# Refining an antibody against a DUF3052 protein

The target is a DUF3052 domain-containing protein from Streptosporangium: MATKSVAQKLLIKPDTAVWSSDSSYLELIQPLPENVHQADVPDQAATALIFARNADSLRDILSAQEGRLGRPNALWVAYPKANRADINRESLATIMVEHGMRPIGQVSVDDTWSAMRFRTAD

The starting antibody Fv (each chain numbered sequentially, with H: for heavy, L: for light and no prefix for target residues) is: VH: QVQLVQSGAEVKKPGASVKVSCKASGYNITDDLLNWMRQAPGQGLEWMGWIINDFAFPTYADKFQGRVTFTLDTSISTAYMELSRLRSDDTAVYYCARLRIRHLYLDYWGQGTLVTVSS VL: DVVMTQSPLSLPVTLGQPASISCRSSQSLLNSRKKLALHWYLQKPGQSPQLLIYLASNRESGVPDRFSGSGSGTDFTLKISRVEAEDVGVYYCMQFIRGPATFGQGTKLEIK

Predicted starting complex, target first:
């Protein structure tokens, strides 16, 4: 039985731009839809992907991109499953809320990674 | 207008559990964080944690980890706080309050629920 | 955890006179959006706390203009220009720059 690809779960559409905090992780979401391109900054992307391996690096990314994360139609933060790092589902949500982001969804990326969707609070 | 209405006072024995409800009206309960605080008699305020929605686990202050559970029933706009293995020093007024995500301040508070734990 | 220290803890004031309450944090409360994540609450006798000042200096709707807040970094002040009888209660500062949220010990304001 066919299932949605990771890119489909992340709402990535053909002919759109994707921004990633670390392009080396984009292999996790292959294959991408037709004509998807990387954006240099998140406010030029339809989909923004933050890959969070630890709390400090996530906070650094959020500070560096302040003001730019509200424009994409979809903002995802990918994080390791099963508490194998200092960031997990609980601590991720806490950090994002501290930066004014509301959790609005979650998907599994693979056996190792999950992604949570966020929107800027009004 | 935003209101948070809590369940009534409870008297419990040590070792029991208590479940306090907090019904929200005037906003969508999943739009901001629902926080729990407590205040022992004659003492200051102590944050217990928060809940928002199904996509993130509740956050608990370390002191209460393992004894407190927050749940949310969005169909009736009601949050619940359950505290187990009660001790006499859990006697306090328990408050729910809305935390505005944008800047993390508590703007509306419930009326409080007195929980008395005595032998 | 961010430690919040209030002073004084007891504040008897003559009606009509000014009052000032200090709150210090163990860490800077300037957040990534350049806002001071420090808030003030009043708990009147027998009531739940109510928001007075958010983000160090903004009065909540309905709060009289005799209340003002100021501060920077780690040092914050709540001032009441002319204390009225209805101002009696316990004042708390609260930070939520990062979890866990923490409150000051409270300052009990009384009319002497």

All structures and binding outcomes here are computational predictions, not laboratory measurements.

## 1. H:N53G

H:N53, in CDR-H2, hydrogen-bonds to the backbone of target P103. According to the prediction, H:N53G makes the binder no better or worse at holding the target, so the starting design remains the template.

Glycine gives up the bond, while L:S32 gains one to H99. The original bond may be dispensable, or the new one may offset its loss.

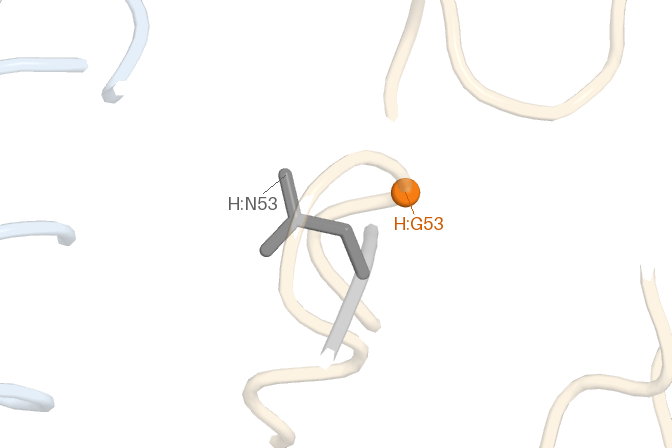
H:N53G with the old binder laid onto the new pose, old in gray and new in orange; target residues, blue in close-ups, are too distant to appear. Only one of the repeated predictions is pictured each time, with dashes for its possible hydrogen bonds; the text counts only contacts that most of the models share.

## 2. H:D31P

In CDR-H1, the backbone of H:D31 hydrogen-bonds to target R102. The predicted effect of H:D31P on binding is neutral, and the template stays.

Proline makes no steady contact, but H:I52 now rests against V97, which may compensate.

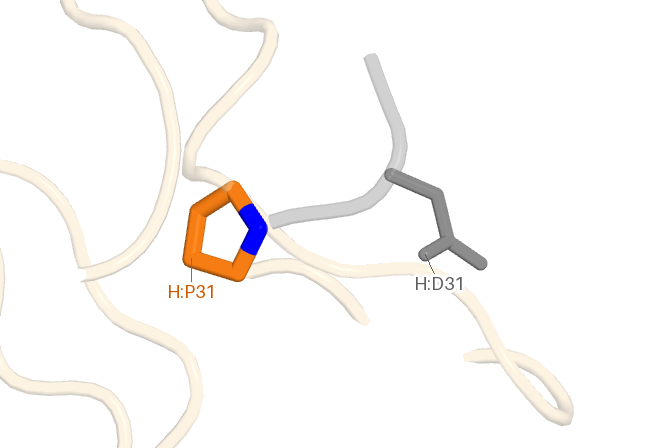
H:D31P, with the old binder laid onto the new pose.

## 3. H:A56E, H:F57Q and H:R102I

In CDR-H2, H:A56 grazes A93 and P103, and H:F57 lies against R89 and E90. In CDR-H3, H:R102 touches D122 and hydrogen-bonds to its backbone. In silico, these substitutions should sharply lower affinity, and they are dropped.

The candidate cannot be placed reliably on the target. Putting a charge beside nonpolar A93 and P103 is one plausible cause, though no substitution is tested alone.

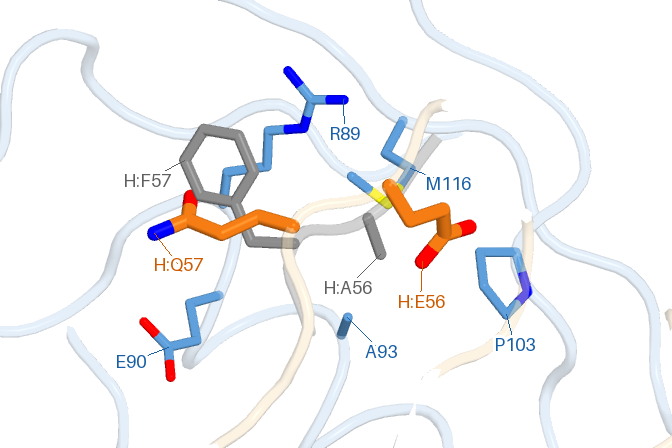
H:A56E and H:F57Q laid onto the template's pose, with target R89, E90, A93, P103 and M116.

## 4. H:A56D and L:R33P

H:A56 sits beside A93 and P103, while L:R33, in CDR-L1, leans on E66. This variant shows far poorer predicted binding, leaving the template unchanged.

Again, no convincing complex emerges. An acid at H:56 is the feature shared with the previous candidate, but proline could also distort CDR-L1 while removing a positive charge near E66.

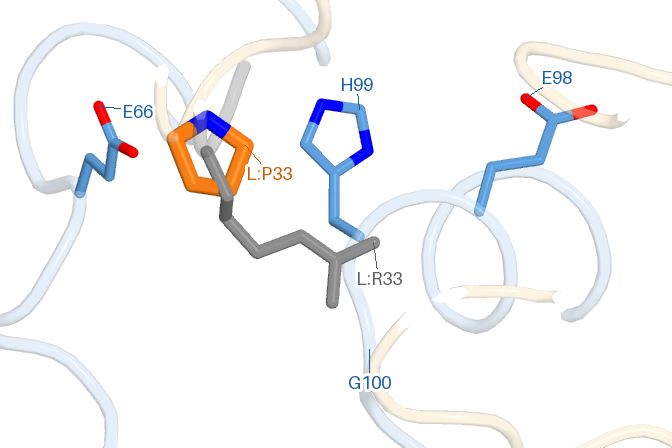
L:R33P with target E66, E98, H99 and G100.

## 5. H:F55V, H:I101Y and H:L104K

H:F55 covers strand residues I104 and G105, and its backbone hydrogen-bonds to R89. In CDR-H3, H:I101 nestles among target V97, G100, R102 and A121, and H:L104 meets E98. According to the prediction, these substitutions make the binder much worse at holding the target, so none is kept.

No dependable pose remains to inspect. Valine may be too short, tyrosine too bulky, or lysine too costly to bury.

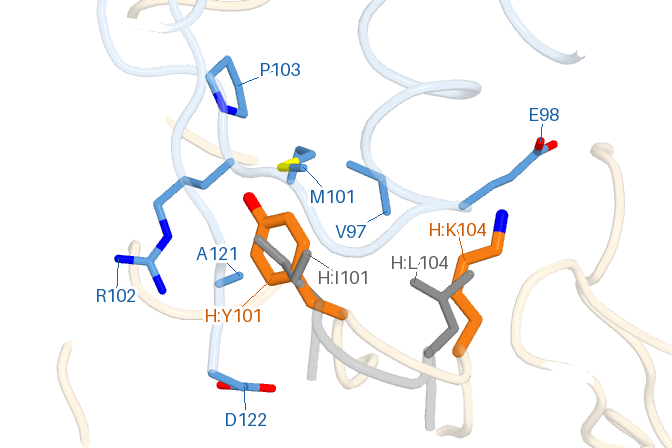
H:I101Y and H:L104K with target residues including V97, E98, R102 and A121.

## 6. H:I101D

H:I101 occupies the patch formed by target V97, G100, R102 and A121. The computed effect of H:I101D on binding is strongly negative, and isoleucine stays.

This substitution alone is enough to lose a credible pose. Despite the nearby arginine, the patch probably needs a nonpolar partner, since aspartate pays heavily for shedding its surrounding water.

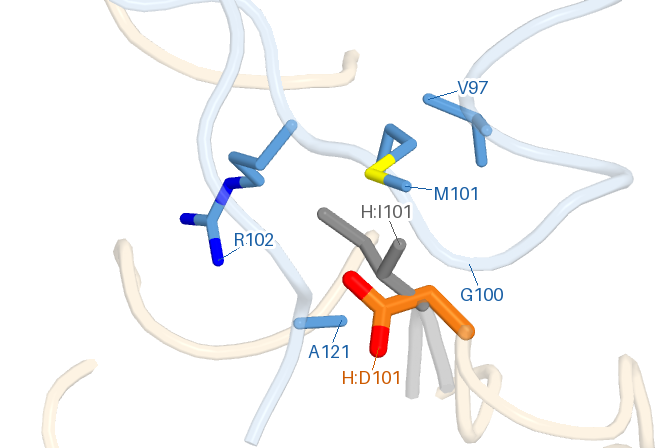
H:I101D with target V97, G100, M101, R102 and A121.

## 7. H:F57I

The ring of H:F57 rests on helix residues R89 and E90. In silico, H:F57I should raise affinity for the target, and this candidate becomes the template.

Isoleucine keeps those contacts and also reaches A93 and M116, suggesting that a branched side chain fits here better than a flat ring. Elsewhere, H:D54 gains a salt bridge with target R102 and H:I52 takes over from H:L33 against V97, while H:N53 loses its bond to P103 and H:I101 its contact with R102.

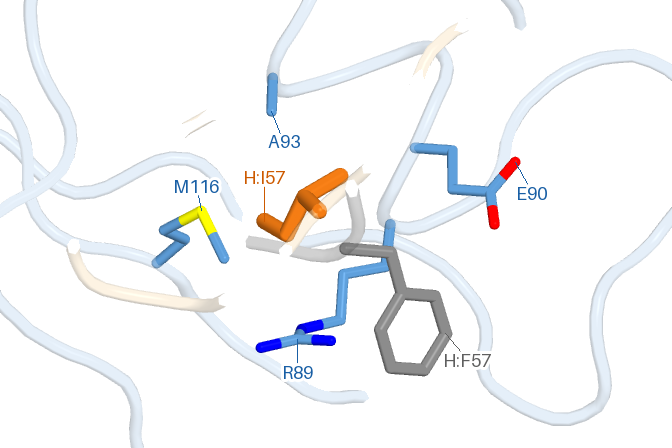
H:F57I with target R89, E90, A93 and M116.

## 8. H:R102H, L:S32G and L:R33T

H:R102 hydrogen-bonds to the D122 backbone, L:S32 brushes E66 and H99, and L:R33 contacts E66. The variant shows much poorer modelled binding and is discarded.

Its position on the target is uncertain. Both arginines sit near acidic residues, so replacing them may cost attraction as well as reach, and glycine may loosen CDR-L1.

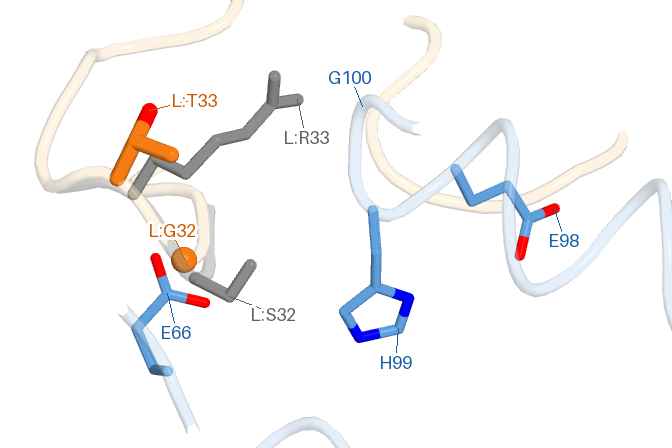
L:R33T and L:S32G laid onto the template's pose, with target E66, E98, H99 and G100.

## 9. H:D31W and H:I52T

In this template, H:D31 holds target R102 by a salt bridge and a backbone hydrogen bond, and H:I52 touches A93, V97 and P103. According to the prediction, the pair makes the binder worse at holding the target, so the template stands.

Tryptophan only skims R102, and threonine retains just P103. Since H:31 tolerated proline earlier, the lost nonpolar packing at H:52 is a reasonable suspect, but the salt bridge may matter too.

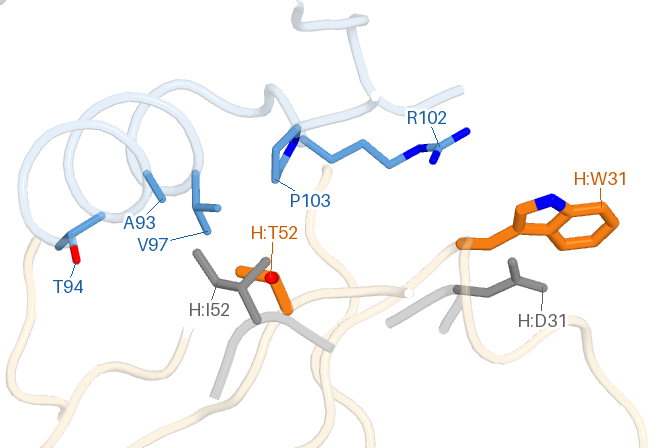
H:I52T and H:D31W with target A93, T94, V97, R102 and P103.

## 10. H:T30G, H:W50I and L:S32I

The H:T30 backbone hydrogen-bonds to target R102, H:W50 lies across T94 and V97, and L:S32 lightly touches E66 and H99. The predicted effect of these substitutions on binding is negative, and they are set aside.

L:I32 settles against E66 and H99, but H:G30 loses the hydrogen bond, H:I50 makes no steady contact, and H:D54 loses its salt bridge. Removing tryptophan's broad surface from the helix may outweigh the gains.

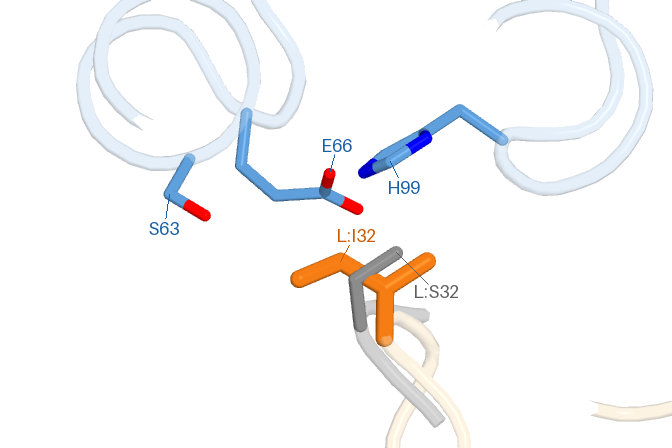
L:S32I with target S63, E66 and H99.

## 11. H:F55S, H:I101L and L:S32N

H:F55 covers P103, I104 and G105; H:I101 meets V97, G100 and A121; and L:S32 grazes E66 and H99. In silico, this combination should lower affinity, so it is not carried forward.

H:L101 preserves the old contacts and adds target R102, and L:N32 hydrogen-bonds to H99. H:S55, however, hardly reaches the target, making the missing ring the likeliest cause.

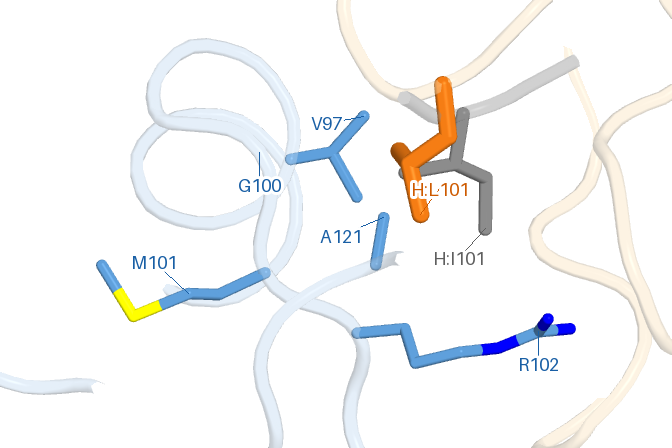
H:I101L with target V97, G100, M101, R102 and A121.

## 12. H:T59N, H:L106F and L:G99R

H:T59 hydrogen-bonds to T94, H:L106 has no lasting target contact, and L:G99, in CDR-L3, bonds to E98 through its backbone. The variant shows better predicted binding, and all three substitutions enter the template.

H:N59 and L:R99 preserve those bonds, and the arginine also lies against T94. That added surface may explain the gain, although H:F106, still without steady contact, could help by shaping CDR-H3.

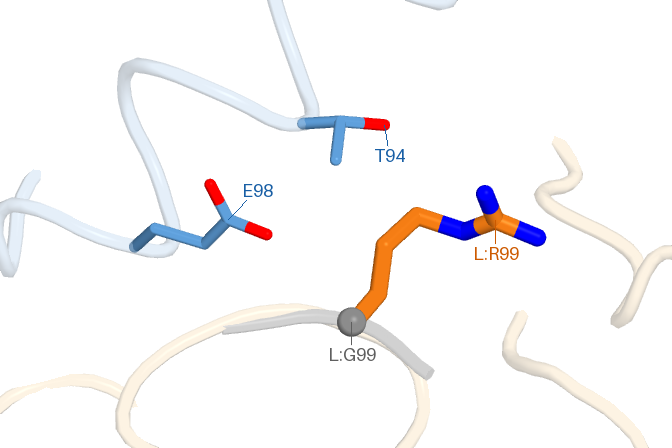
L:G99R with target T94 and E98.

## 13. H:I101V and H:L104N

H:I101 contacts V97, G100 and A121, while H:L104 presses on V97 and E98. According to the prediction, these substitutions make the binder worse at holding the target, and neither is kept.

Valine reaches the same partners with less bulk, and asparagine trades packing for a hydrogen bond to the V97 backbone. L:R33 also shifts from E66 to G100. The new bond probably cannot repay the lost nonpolar surface.

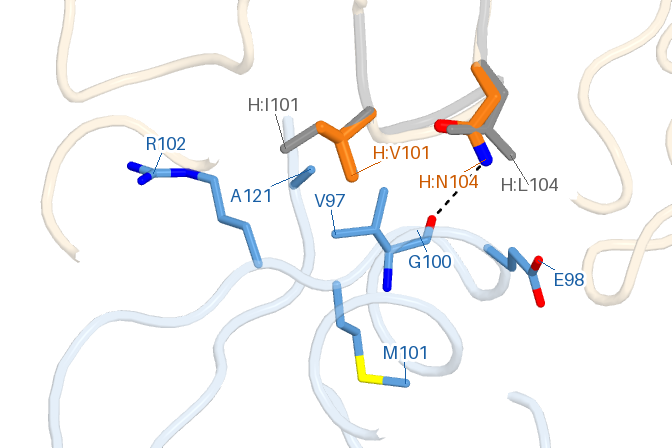
H:I101V and H:L104N with target residues including V97, E98, G100 and A121.

## 14. H:F55L, H:N59S and L:I97N

H:F55 spans P103 to G105, H:N59 hydrogen-bonds to T94, and L:I97 just reaches E98. The modelled effect of this set on binding is negative, so the template holds.

H:L55 keeps the strand contacts and adds a backbone bond to R89. However, H:S59 loses the T94 bond, L:N97 has no steady contact, L:R99 loses its bond to E98, and L:R33 leaves E66. A looser grip around T94 and E98 may be responsible.

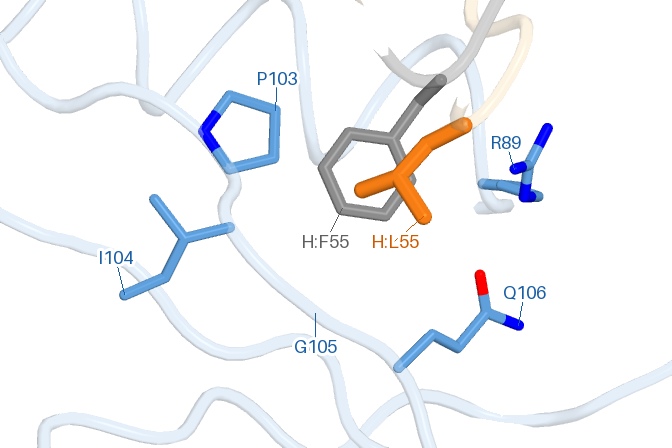
H:F55L with target R89, P103, I104, G105 and Q106.

## 15. L:R98Q

L:R98, in CDR-L3, makes only glancing contact with target E98. In silico, L:R98Q should lower affinity, and arginine is retained.

Glutamine touches E98 just as lightly, while target R102 exchanges its bond to H:T30 for a salt bridge with H:D31. These contacts offer no clear explanation, though longer-range attraction to E98 may be lost.

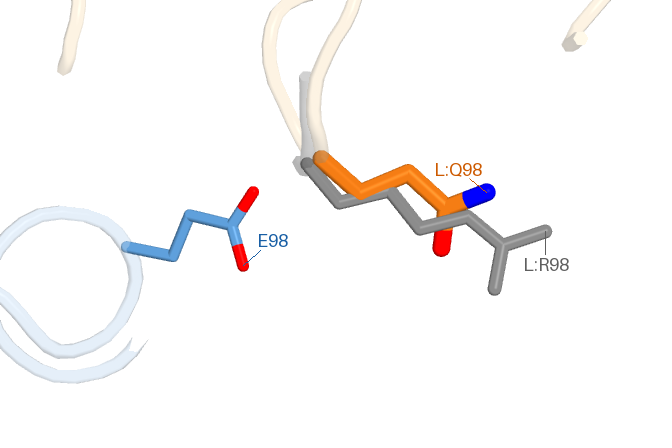
L:R98Q with target E98.

## 16. H:R100F

H:R100 sits in CDR-H3 without a stable target contact. The H:R100F variant shows poorer computed binding and is left behind.

Phenylalanine makes no stable contact either, and L:R98 now meets target R59. The cause is unclear from the contacts; loop shape or overall charge may be involved.

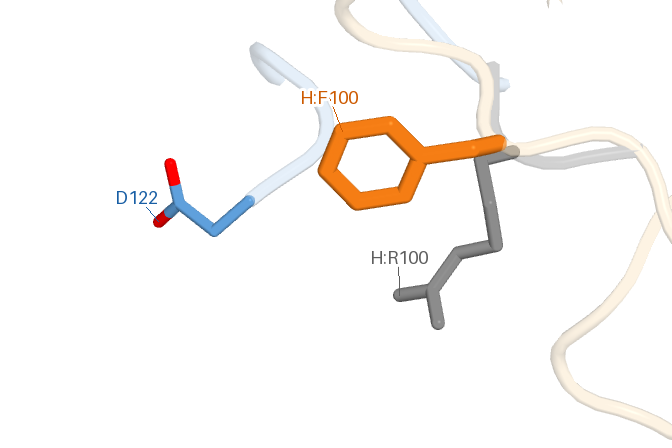
H:R100F with target D122.

## 17. H:R102K and L:S32D

H:R102 now rests on A121 and D122, while L:S32 skims E66 and H99. According to the prediction, these substitutions make the binder better at holding the target, and both join the template.

Lysine keeps the same partners and charge. L:D32 contacts S63 and hydrogen-bonds to H99, while H:D31 regains its salt bridge with target R102 as H:T30 lets go. The new light-chain contacts are a plausible source of the gain, but the pair is only tested together.

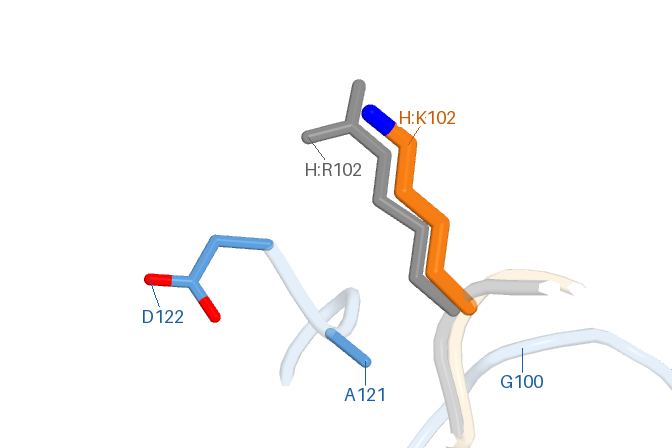
H:R102K with target G100, A121 and D122.

## What this target wants

Candidate 17 is the best design, with far better predicted binding than the start and a confidently modelled interface. It carries H:F57I, H:T59N, H:R102K, H:L106F, L:S32D and L:G99R.

Its sequence is: VH: QVQLVQSGAEVKKPGASVKVSCKASGYNITDDLLNWMRQAPGQGLEWMGWIINDFAIPNYADKFQGRVTFTLDTSISTAYMELSRLRSDDTAVYYCARLRIKHLYFDYWGQGTLVTVSS VL: DVVMTQSPLSLPVTLGQPASISCRSSQSLLNDRKKLALHWYLQKPGQSPQLLIYLASNRESGVPDRFSGSGSGTDFTLKISRVEAEDVGVYYCMQFIRRPATFGQGTKLEIK

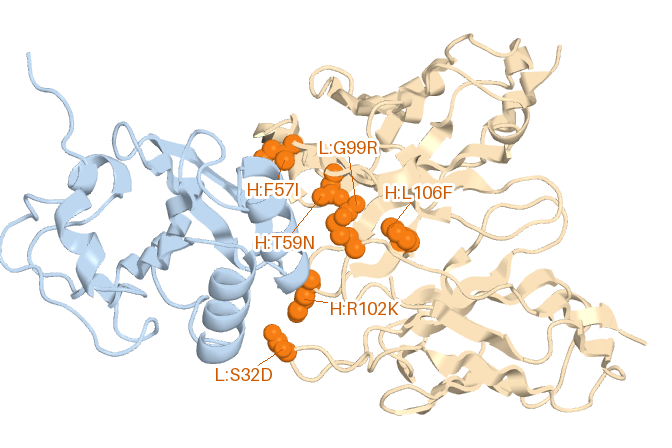
The final complex, with the target pale blue, the binder pale orange and side chains that differ from the start as orange spheres.

The predictions favor a nonpolar core over the target's R89–E98 helix and neighboring strand. The clearest evidence is at H:57, where isoleucine beats phenylalanine, and H:101, where it far outperforms aspartate. Combined substitutions suggest keeping large hydrophobic side chains at H:W50, H:I52, H:F55 and H:L104.

Around that core, the favored designs offer hydrogen bonds from H:N59 to T94, L:D32 to H99 and the L:R99 backbone to E98. They also keep positive side chains at H:100 and L:98, each supported by a single substitution, and less certainly at H:102 and L:33.

The predictions argue against shrinking the core or making it polar, especially with an acid at H:101 and possibly at H:56. In these candidates, an added hydrogen bond does not appear to make up for lost hydrophobic packing.